# Substitutions in a minibinder against an Lsr2 dimerization domain-containing protein

The binder covers a mixed surface on a bacterial Lsr2 dimerization domain-containing protein: an exposed strand edge, a helix bearing acidic and nonpolar side chains, and arginine-rich loops. All structures and effects on binding described here are computed predictions, not laboratory measurements.

Target sequence: MAQKVQTILVSDLTGNELGADGRTVTFGFLGVDYEIDLSQTEADEFADTIQKYVNAARRIGGRRRAGSGGSAPRDPSHTKAIKSWLDDQGIDYPKRGRLPQDLIDQWETAHKA

Starting binder, 66 residues: SRAALRARVERLAAEARARERERLRRNGLPDAEVDTDIYEDDDGFWFDVEVNLGNGFWFMIIQRVS

This is the structural model for those sequences.
């Protein structure tokens, strides 16, 4: 017997069921990572609102301390490299969302001189 | 078909990346990095789009493709 099971997302802002346009948004705020289920319109508004503030704000603390050798800052290309390394090591990680910090720390430890 | 679904996921991820790059451009942040990833699990195919706004500030949009 063939059976399909589908999960229906619900907007965390309105409680409305979301169709094909539903998505999960993750972000960090004050050192804590959050996850929220949103419609396409809600996600667009979130992104636009944040970007307006970022563009208008004065950037402070943009200089980095001289890092210890070999440590790379987080960025999207870096995340793909870490995931590739985790796959090579056979280490399980969440396939969706950002990598847990402890796995990133493992990668950094393995790649320090 | 799985091959057709994968091709559709690749197209949708590219479209989503382009959409977020355009949003950044119109909001005055054209140099912000946008990256995508595609993955398959028991729930199907997924993609994400990660927008890096600098100084450790970021968000990621994750979507399932059916």
């Amino acid at each position: 017997m063939a059976q399909k099971v589908q999960t229906i997302l619900v907007s965390d802002l309105t409680g409305n069921e979301l169709g094909a346009d539903g998505r999960t948004v993750t972000f960090g705020f004050l050192g804590v990572d959050y996850e929220i289920d949103l419609s396409q319109t809600e996600a667009d508004e979130f992104a636009d609102t944040i970007q307006k503030y970022v563009n208008a704000a004065r950037r402070i603390g943009g200089r980095r301390r001289a890092g210890s050798g070999g440590s790379a800052p987080r960025d999207p290309s870096h995340t793909k490299a870490i995931k590739s390394w985790l796959d090579d090591q056979g280490i399980d990680y969440p396939k969706r969302g950002r990598l847990p910090q402890d796995l990133i720390d493992q990668w950094e430890t393995a790649h320090k001189a | 078909s799985r091959a057709a679904l994968r091709a559709r996921v690749e197209r949708l991820a590219a479209e989503a990346r382009a959409r977020e790059r355009e949003r950044l451009r119109r909001n005055g942040l054209p140099d912000a990095e946008v990256d995508t990833d595609i993955y398959e699990d028991d729930d199907g195919f997924w993609f994400d789009v990660e927008v890096n706004l600098g100084n450790g500030f970021w968000f990621m949009i994750i979507q399932r493709v059916s």

The binder's helix meets target Asp44, Asp48 and Gln51, while its third strand pairs with target Thr24 and Thr26. Each mutant is made from and compared with the template, the best design so far.

## V51A

Binder Val51, in the second strand, only grazes target Gln51. Here V51A is examined. Predicted binding is greatly diminished, and the model cannot place the binder reliably. So slight a contact hardly explains this; valine may instead support the binder's own sheet.

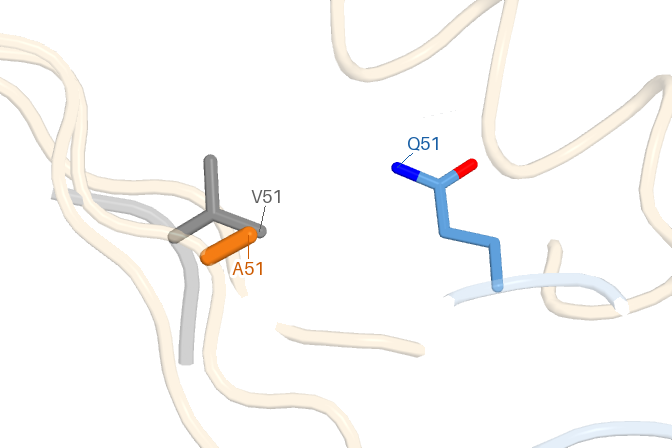
V51A near target Gln51, with the old side chain gray, the new one orange and target residues blue. These views use one predicted model apiece and draw its polar contacts as dashes; a bond that most other predictions lack is treated as absent in the text.

## E33P

Binder Glu33 sits in a loop without lasting target contact. According to the structural model, E33P leaves binding essentially unaffected. The proline rests against target Pro73, and binder Trp58 gains packing and a backbone hydrogen bond with target Gly28, but the template stays.

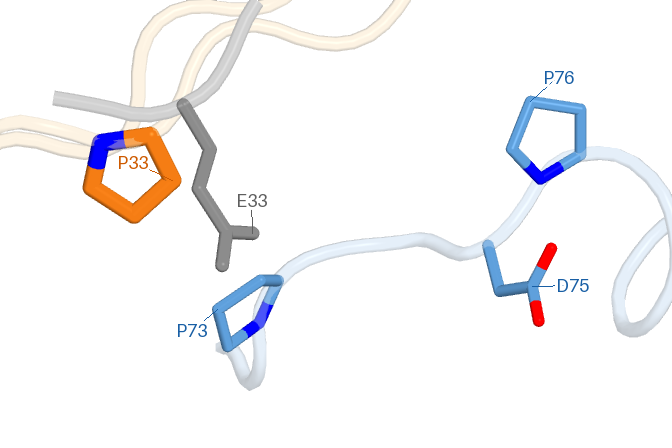
E33P with target Pro73, Asp75 and Pro76.

## N52D

Binder Asn52, in the second strand, has no regular partner on the target. For predicted binding, N52D is neutral. The aspartate finds no partner either, which probably explains the result, although binder Trp58 now meets target Gly28. The substitution is not kept.

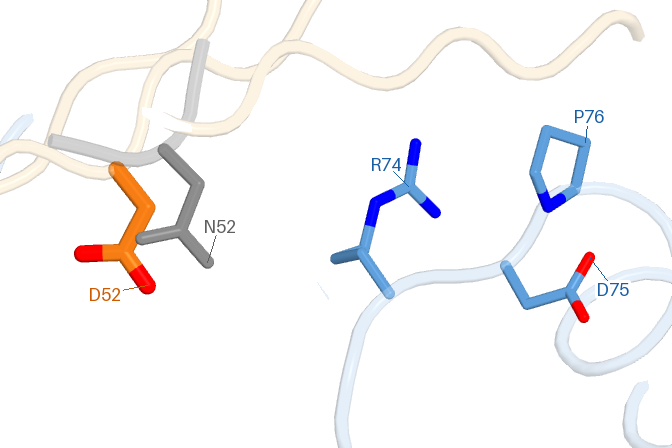
N52D with target Arg74, Asp75 and Pro76.

## L24Y

Binder Leu24 leans from the helix onto target Gln51. With L24Y, predicted binding is sharply diminished, and no dependable arrangement of the complex emerges. The larger aromatic ring may not fit between the binder and the target helix.

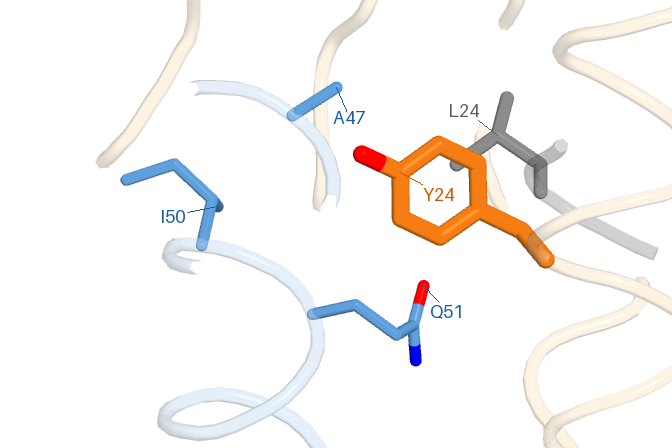
L24Y with target Ala47, Ile50 and Gln51.

## R23L/W46Y/M60I

Binder Arg23 forms salt bridges with target Asp44 and Asp48. Binder Trp46 lies against target Arg96, while binder Met60 pairs with the target Thr26 backbone and touches target Gly97. According to the model, R23L/W46Y/M60I greatly decreases binding, leaving the binder's position uncertain. Losing the arginine's charge is a plausible cause, but the three effects cannot be separated.

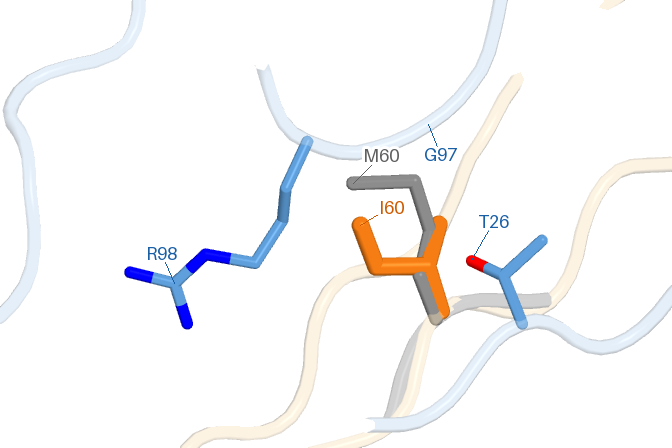
M60I with target Thr26, Gly97 and Arg98.

## F57L

Binder Phe57, in the third strand, rests on target Ile50 and Val54. For predicted binding, F57L is beneficial, and this mutant becomes the template. Leucine only brushes those residues and target Gly28, while binder Leu53 gains contact with target Gln51. A smaller nonpolar side chain may let its neighbors settle closer.

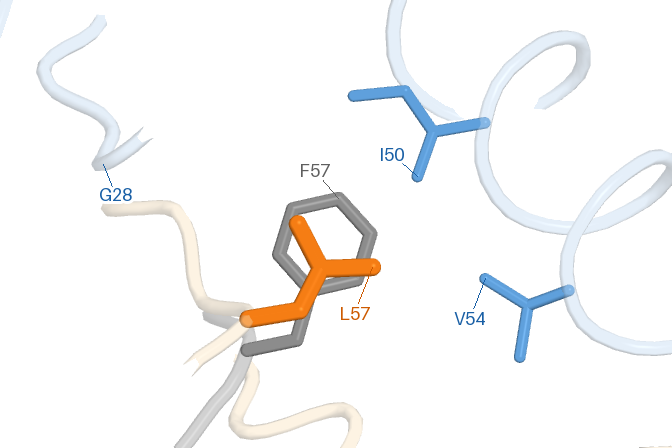
F57L with target Gly28, Ile50 and Val54.

## E33P/Y39F/N52D

In this template, binder Glu33 grazes target Arg74, binder Tyr39 lies against target Lys95 and Arg96, and binder Asn52 skims target Arg74 and Arg98. Predicted binding is enhanced by E33P/Y39F/N52D, and all three carry forward.

Pro33 and Phe39 keep their predecessors' contacts, while Asp52 forms a salt bridge with target Arg98. Binder Asp35 also hydrogen-bonds to target Thr79, and binder Leu57 settles onto target Ile50. The new charge pair may help, but E33P and N52D were each neutral on the earlier template and Y39F is untested alone, so the credit belongs to the set.

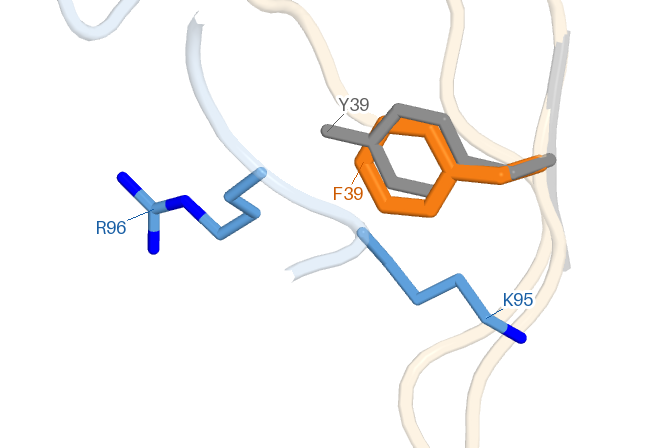
Y39F with target Lys95 and Arg96.

## L57N

Binder Leu57 now sits against target Ile50. According to the model, L57N decreases binding severely, and it is discarded. Asparagine leaves Ile50 and makes only glancing contact with target Gly28, Phe29 and Leu30; the hydrogen bond to target Thr79 also disappears. A polar amide probably suits this hydrophobic patch poorly.

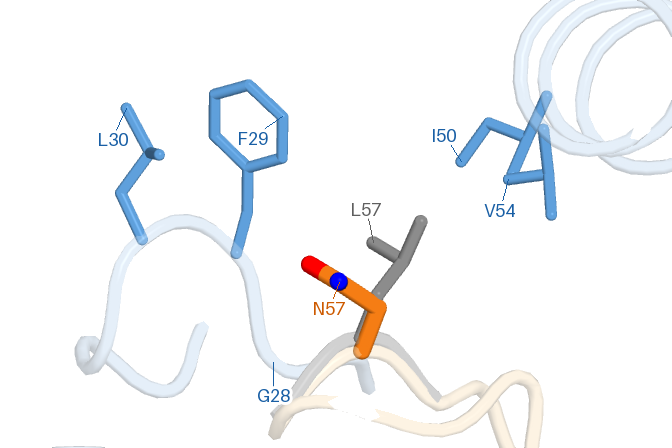
L57N with target Gly28, Phe29, Leu30, Ile50 and Val54.

## N27S/L29N/L57E

Binder Asn27 hydrogen-bonds to target Asp48 and Gln51, binder Leu29 covers target Gln51, Val54 and Asn55, and binder Leu57 meets target Ile50. For predicted binding, N27S/L29N/L57E is highly detrimental. Ser27 retains only a backbone hydrogen bond to target Asn55, Asn29 disengages, and Glu57 leaves Ile50. Lost hydrogen bonds and lost nonpolar cover could both contribute.

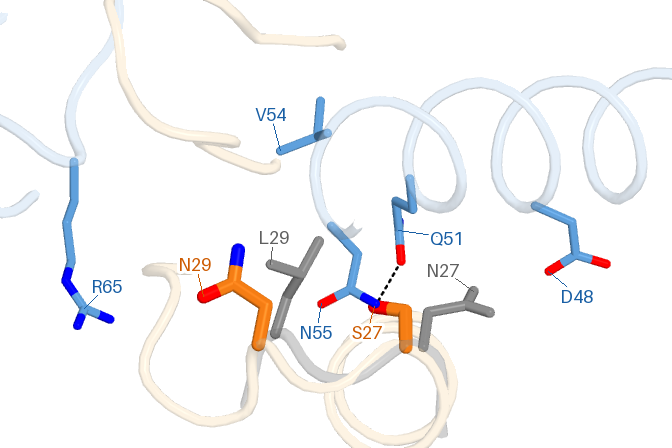
N27S and L29N with target Asp48, Gln51, Val54 and Asn55.

## N55D

Binder Asn55, in a loop, lightly touches target Arg59 and Ile60. Here N55D is examined. Predicted binding is about the same, so the template stands. Aspartate does form a salt bridge with target Arg59, but water may compete well enough to cancel the gain.

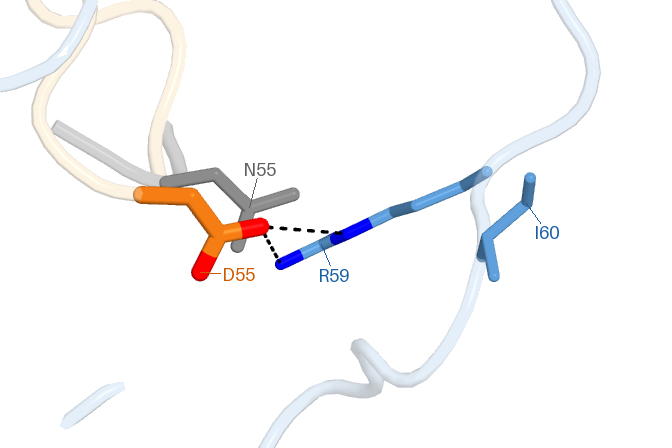
N55D with target Arg59 and Ile60.

## D52L

Binder Asp52 pairs its charge with target Arg98. According to the model, D52L decreases binding and is not adopted. Leucine scarcely reaches the arginine, and contacts with target Thr79 and Ile50 lapse elsewhere. The salt bridge appears useful in this template, even though aspartate found no partner in the starting design.

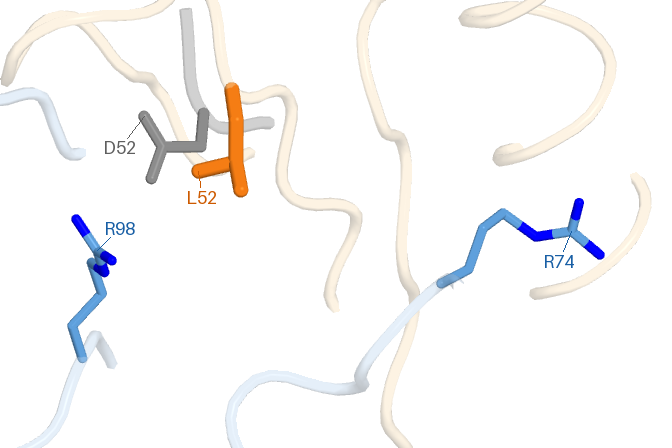
D52L with target Arg74 and Arg98.

## R23L/F39A/I62R

Binder Arg23 bridges target Asp44 and Asp48, binder Phe39 lies along target Lys95 and Arg96, and binder Ile62 pairs with the target Thr24 backbone. For predicted binding, R23L/F39A/I62R is strongly detrimental. Leu23 loses the salt bridges and Ala39 loses contact. Arg62 keeps the backbone pairing but brings positive charge near target Arg96. Any of these could account for the decline.

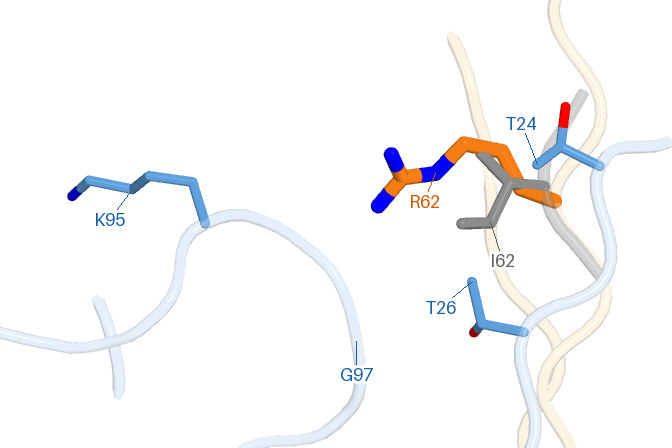
I62R with target Thr24, Thr26, Lys95 and Gly97.

## V34I/E50F/M60R

Binder Val34 grazes target Pro76, and binder Glu50 forms salt bridges with target Arg74 and Arg98. Binder Met60 pairs with target Thr26 and rests on target Gly97 and Arg98. Predicted binding is greatly diminished by V34I/E50F/M60R.

Ile34 makes no lasting contact, Phe50 trades the salt bridges for packing against target Pro76, and Arg60 keeps only its backbone pairing. Binder Asp52 loses its bridge too. Removing an acid and adding a base beside target Arg98 is a likely problem, though neither change is isolated.

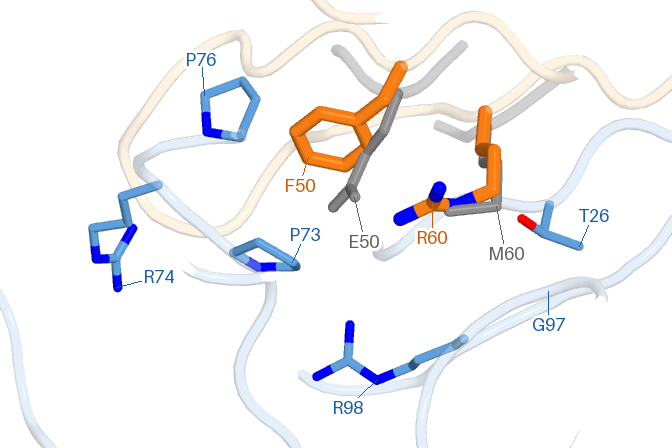
M60R and E50F with target Thr26, Arg74, Pro76, Gly97 and Arg98.

## G28H

Binder Gly28, just beyond the helix, makes faint contact with target Asn55. According to the model, G28H leaves binding about unchanged and is not kept. Histidine lies against that asparagine, but binder Asn27 loses its backbone hydrogen bond to it, perhaps an even exchange.

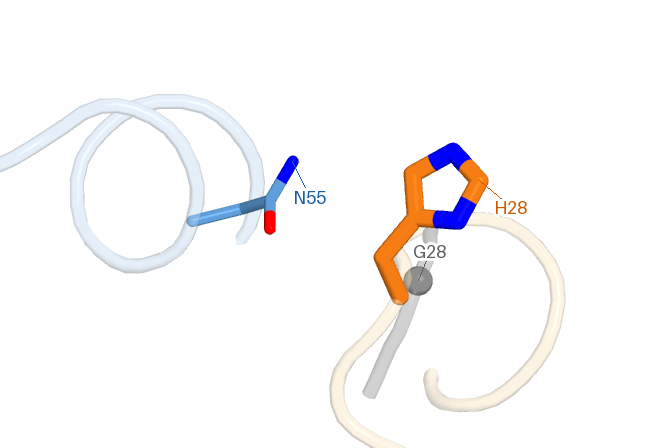
G28H with target Asn55.

## G28Y

Binder Gly28 again starts out just within reach of target Asn55. For predicted binding, G28Y is neutral, and glycine stays. Tyrosine makes the same trade as histidine, suggesting that this position tolerates a ring without profiting from it.

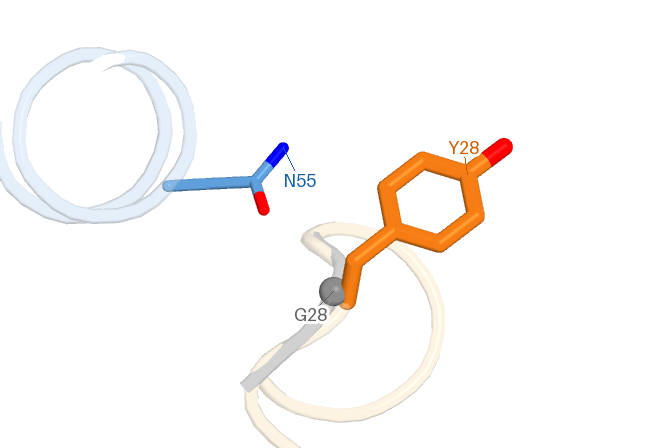
G28Y with target Asn55.

## W46F/N55D/L57I

Binder Trp46 now only skims target Arg96, binder Asn55 brushes target Arg59 and Ile60, and binder Leu57 rests on target Ile50. Predicted binding is enhanced by W46F/N55D/L57I, which becomes the template.

Phe46 remains peripheral. Asp55 forms a salt bridge with target Arg59 and hydrogen-bonds to the target Ser71 backbone. Ile57 and binder Leu53 both settle on target Val54, while the hydrogen bond to target Thr79 is lost. N55D alone was neutral, so the gain may come from the other substitutions or from their combination with it.

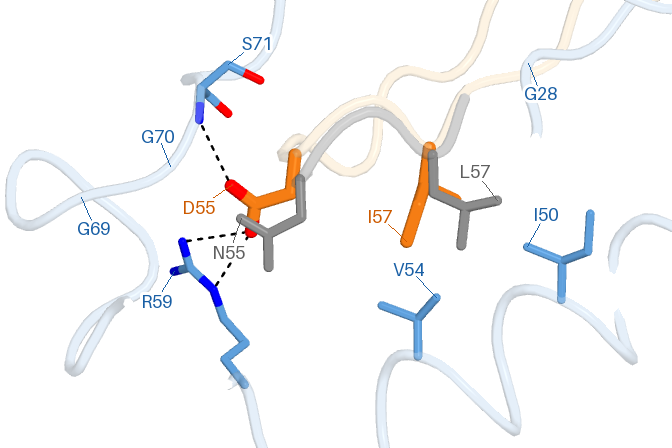
N55D and L57I with target Ile50, Val54, Arg59 and Ser71.

## The resulting design

The best design carries E33P/Y39F/W46F/N52D/N55D/F57I. It is predicted to bind far better than the starting binder, with a confidently modelled interface.

Final sequence: SRAALRARVERLAAEARARERERLRRNGLPDAPVDTDIFEDDDGFFFDVEVDLGDGIWFMIIQRVS

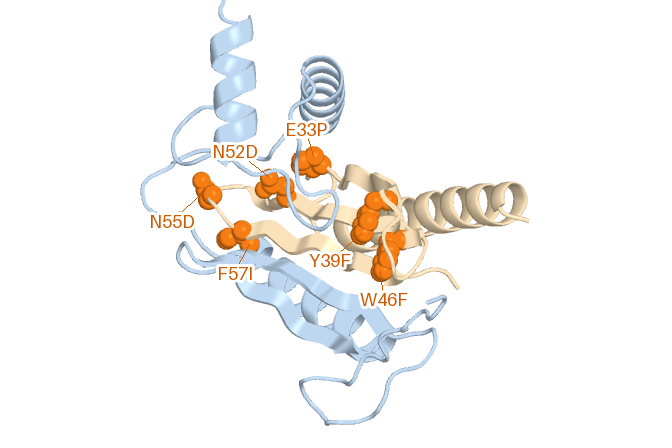
The whole final complex, with the target pale blue, the binder pale orange and side chains that differ from the start as orange spheres.

## What this target wants from a binder

The predictions favor a binder strand that pairs with target Thr24, Thr26 and Gly28 through the backbones of binder Ile62, Met60 and Trp58, with binder Phe59 against target Phe27 and Phe46. Beside target Ile50 and Val54, they favor a medium-sized aliphatic residue, leucine or isoleucine, at binder position 57.

Along the target helix, the favored designs keep binder Arg23 and Arg26 facing the aspartates, Asn27 donating hydrogen bonds, and Leu24 and Leu29 providing nonpolar cover. Toward the basic loops, they place binder Glu50 and Asp52 at target Arg98, and an aromatic ring at binder position 39 along target Lys95 and Arg96. Binder Asp55 suits target Arg59 but brings no predicted gain alone.

The predictions argue against asparagine at binder position 57, tyrosine at 24, alanine at 51 and leucine at 52. Removing binder Arg23, putting glutamate at 57 or placing arginine at 60 or 62 also looks unfavorable, although that evidence comes only from combined substitutions.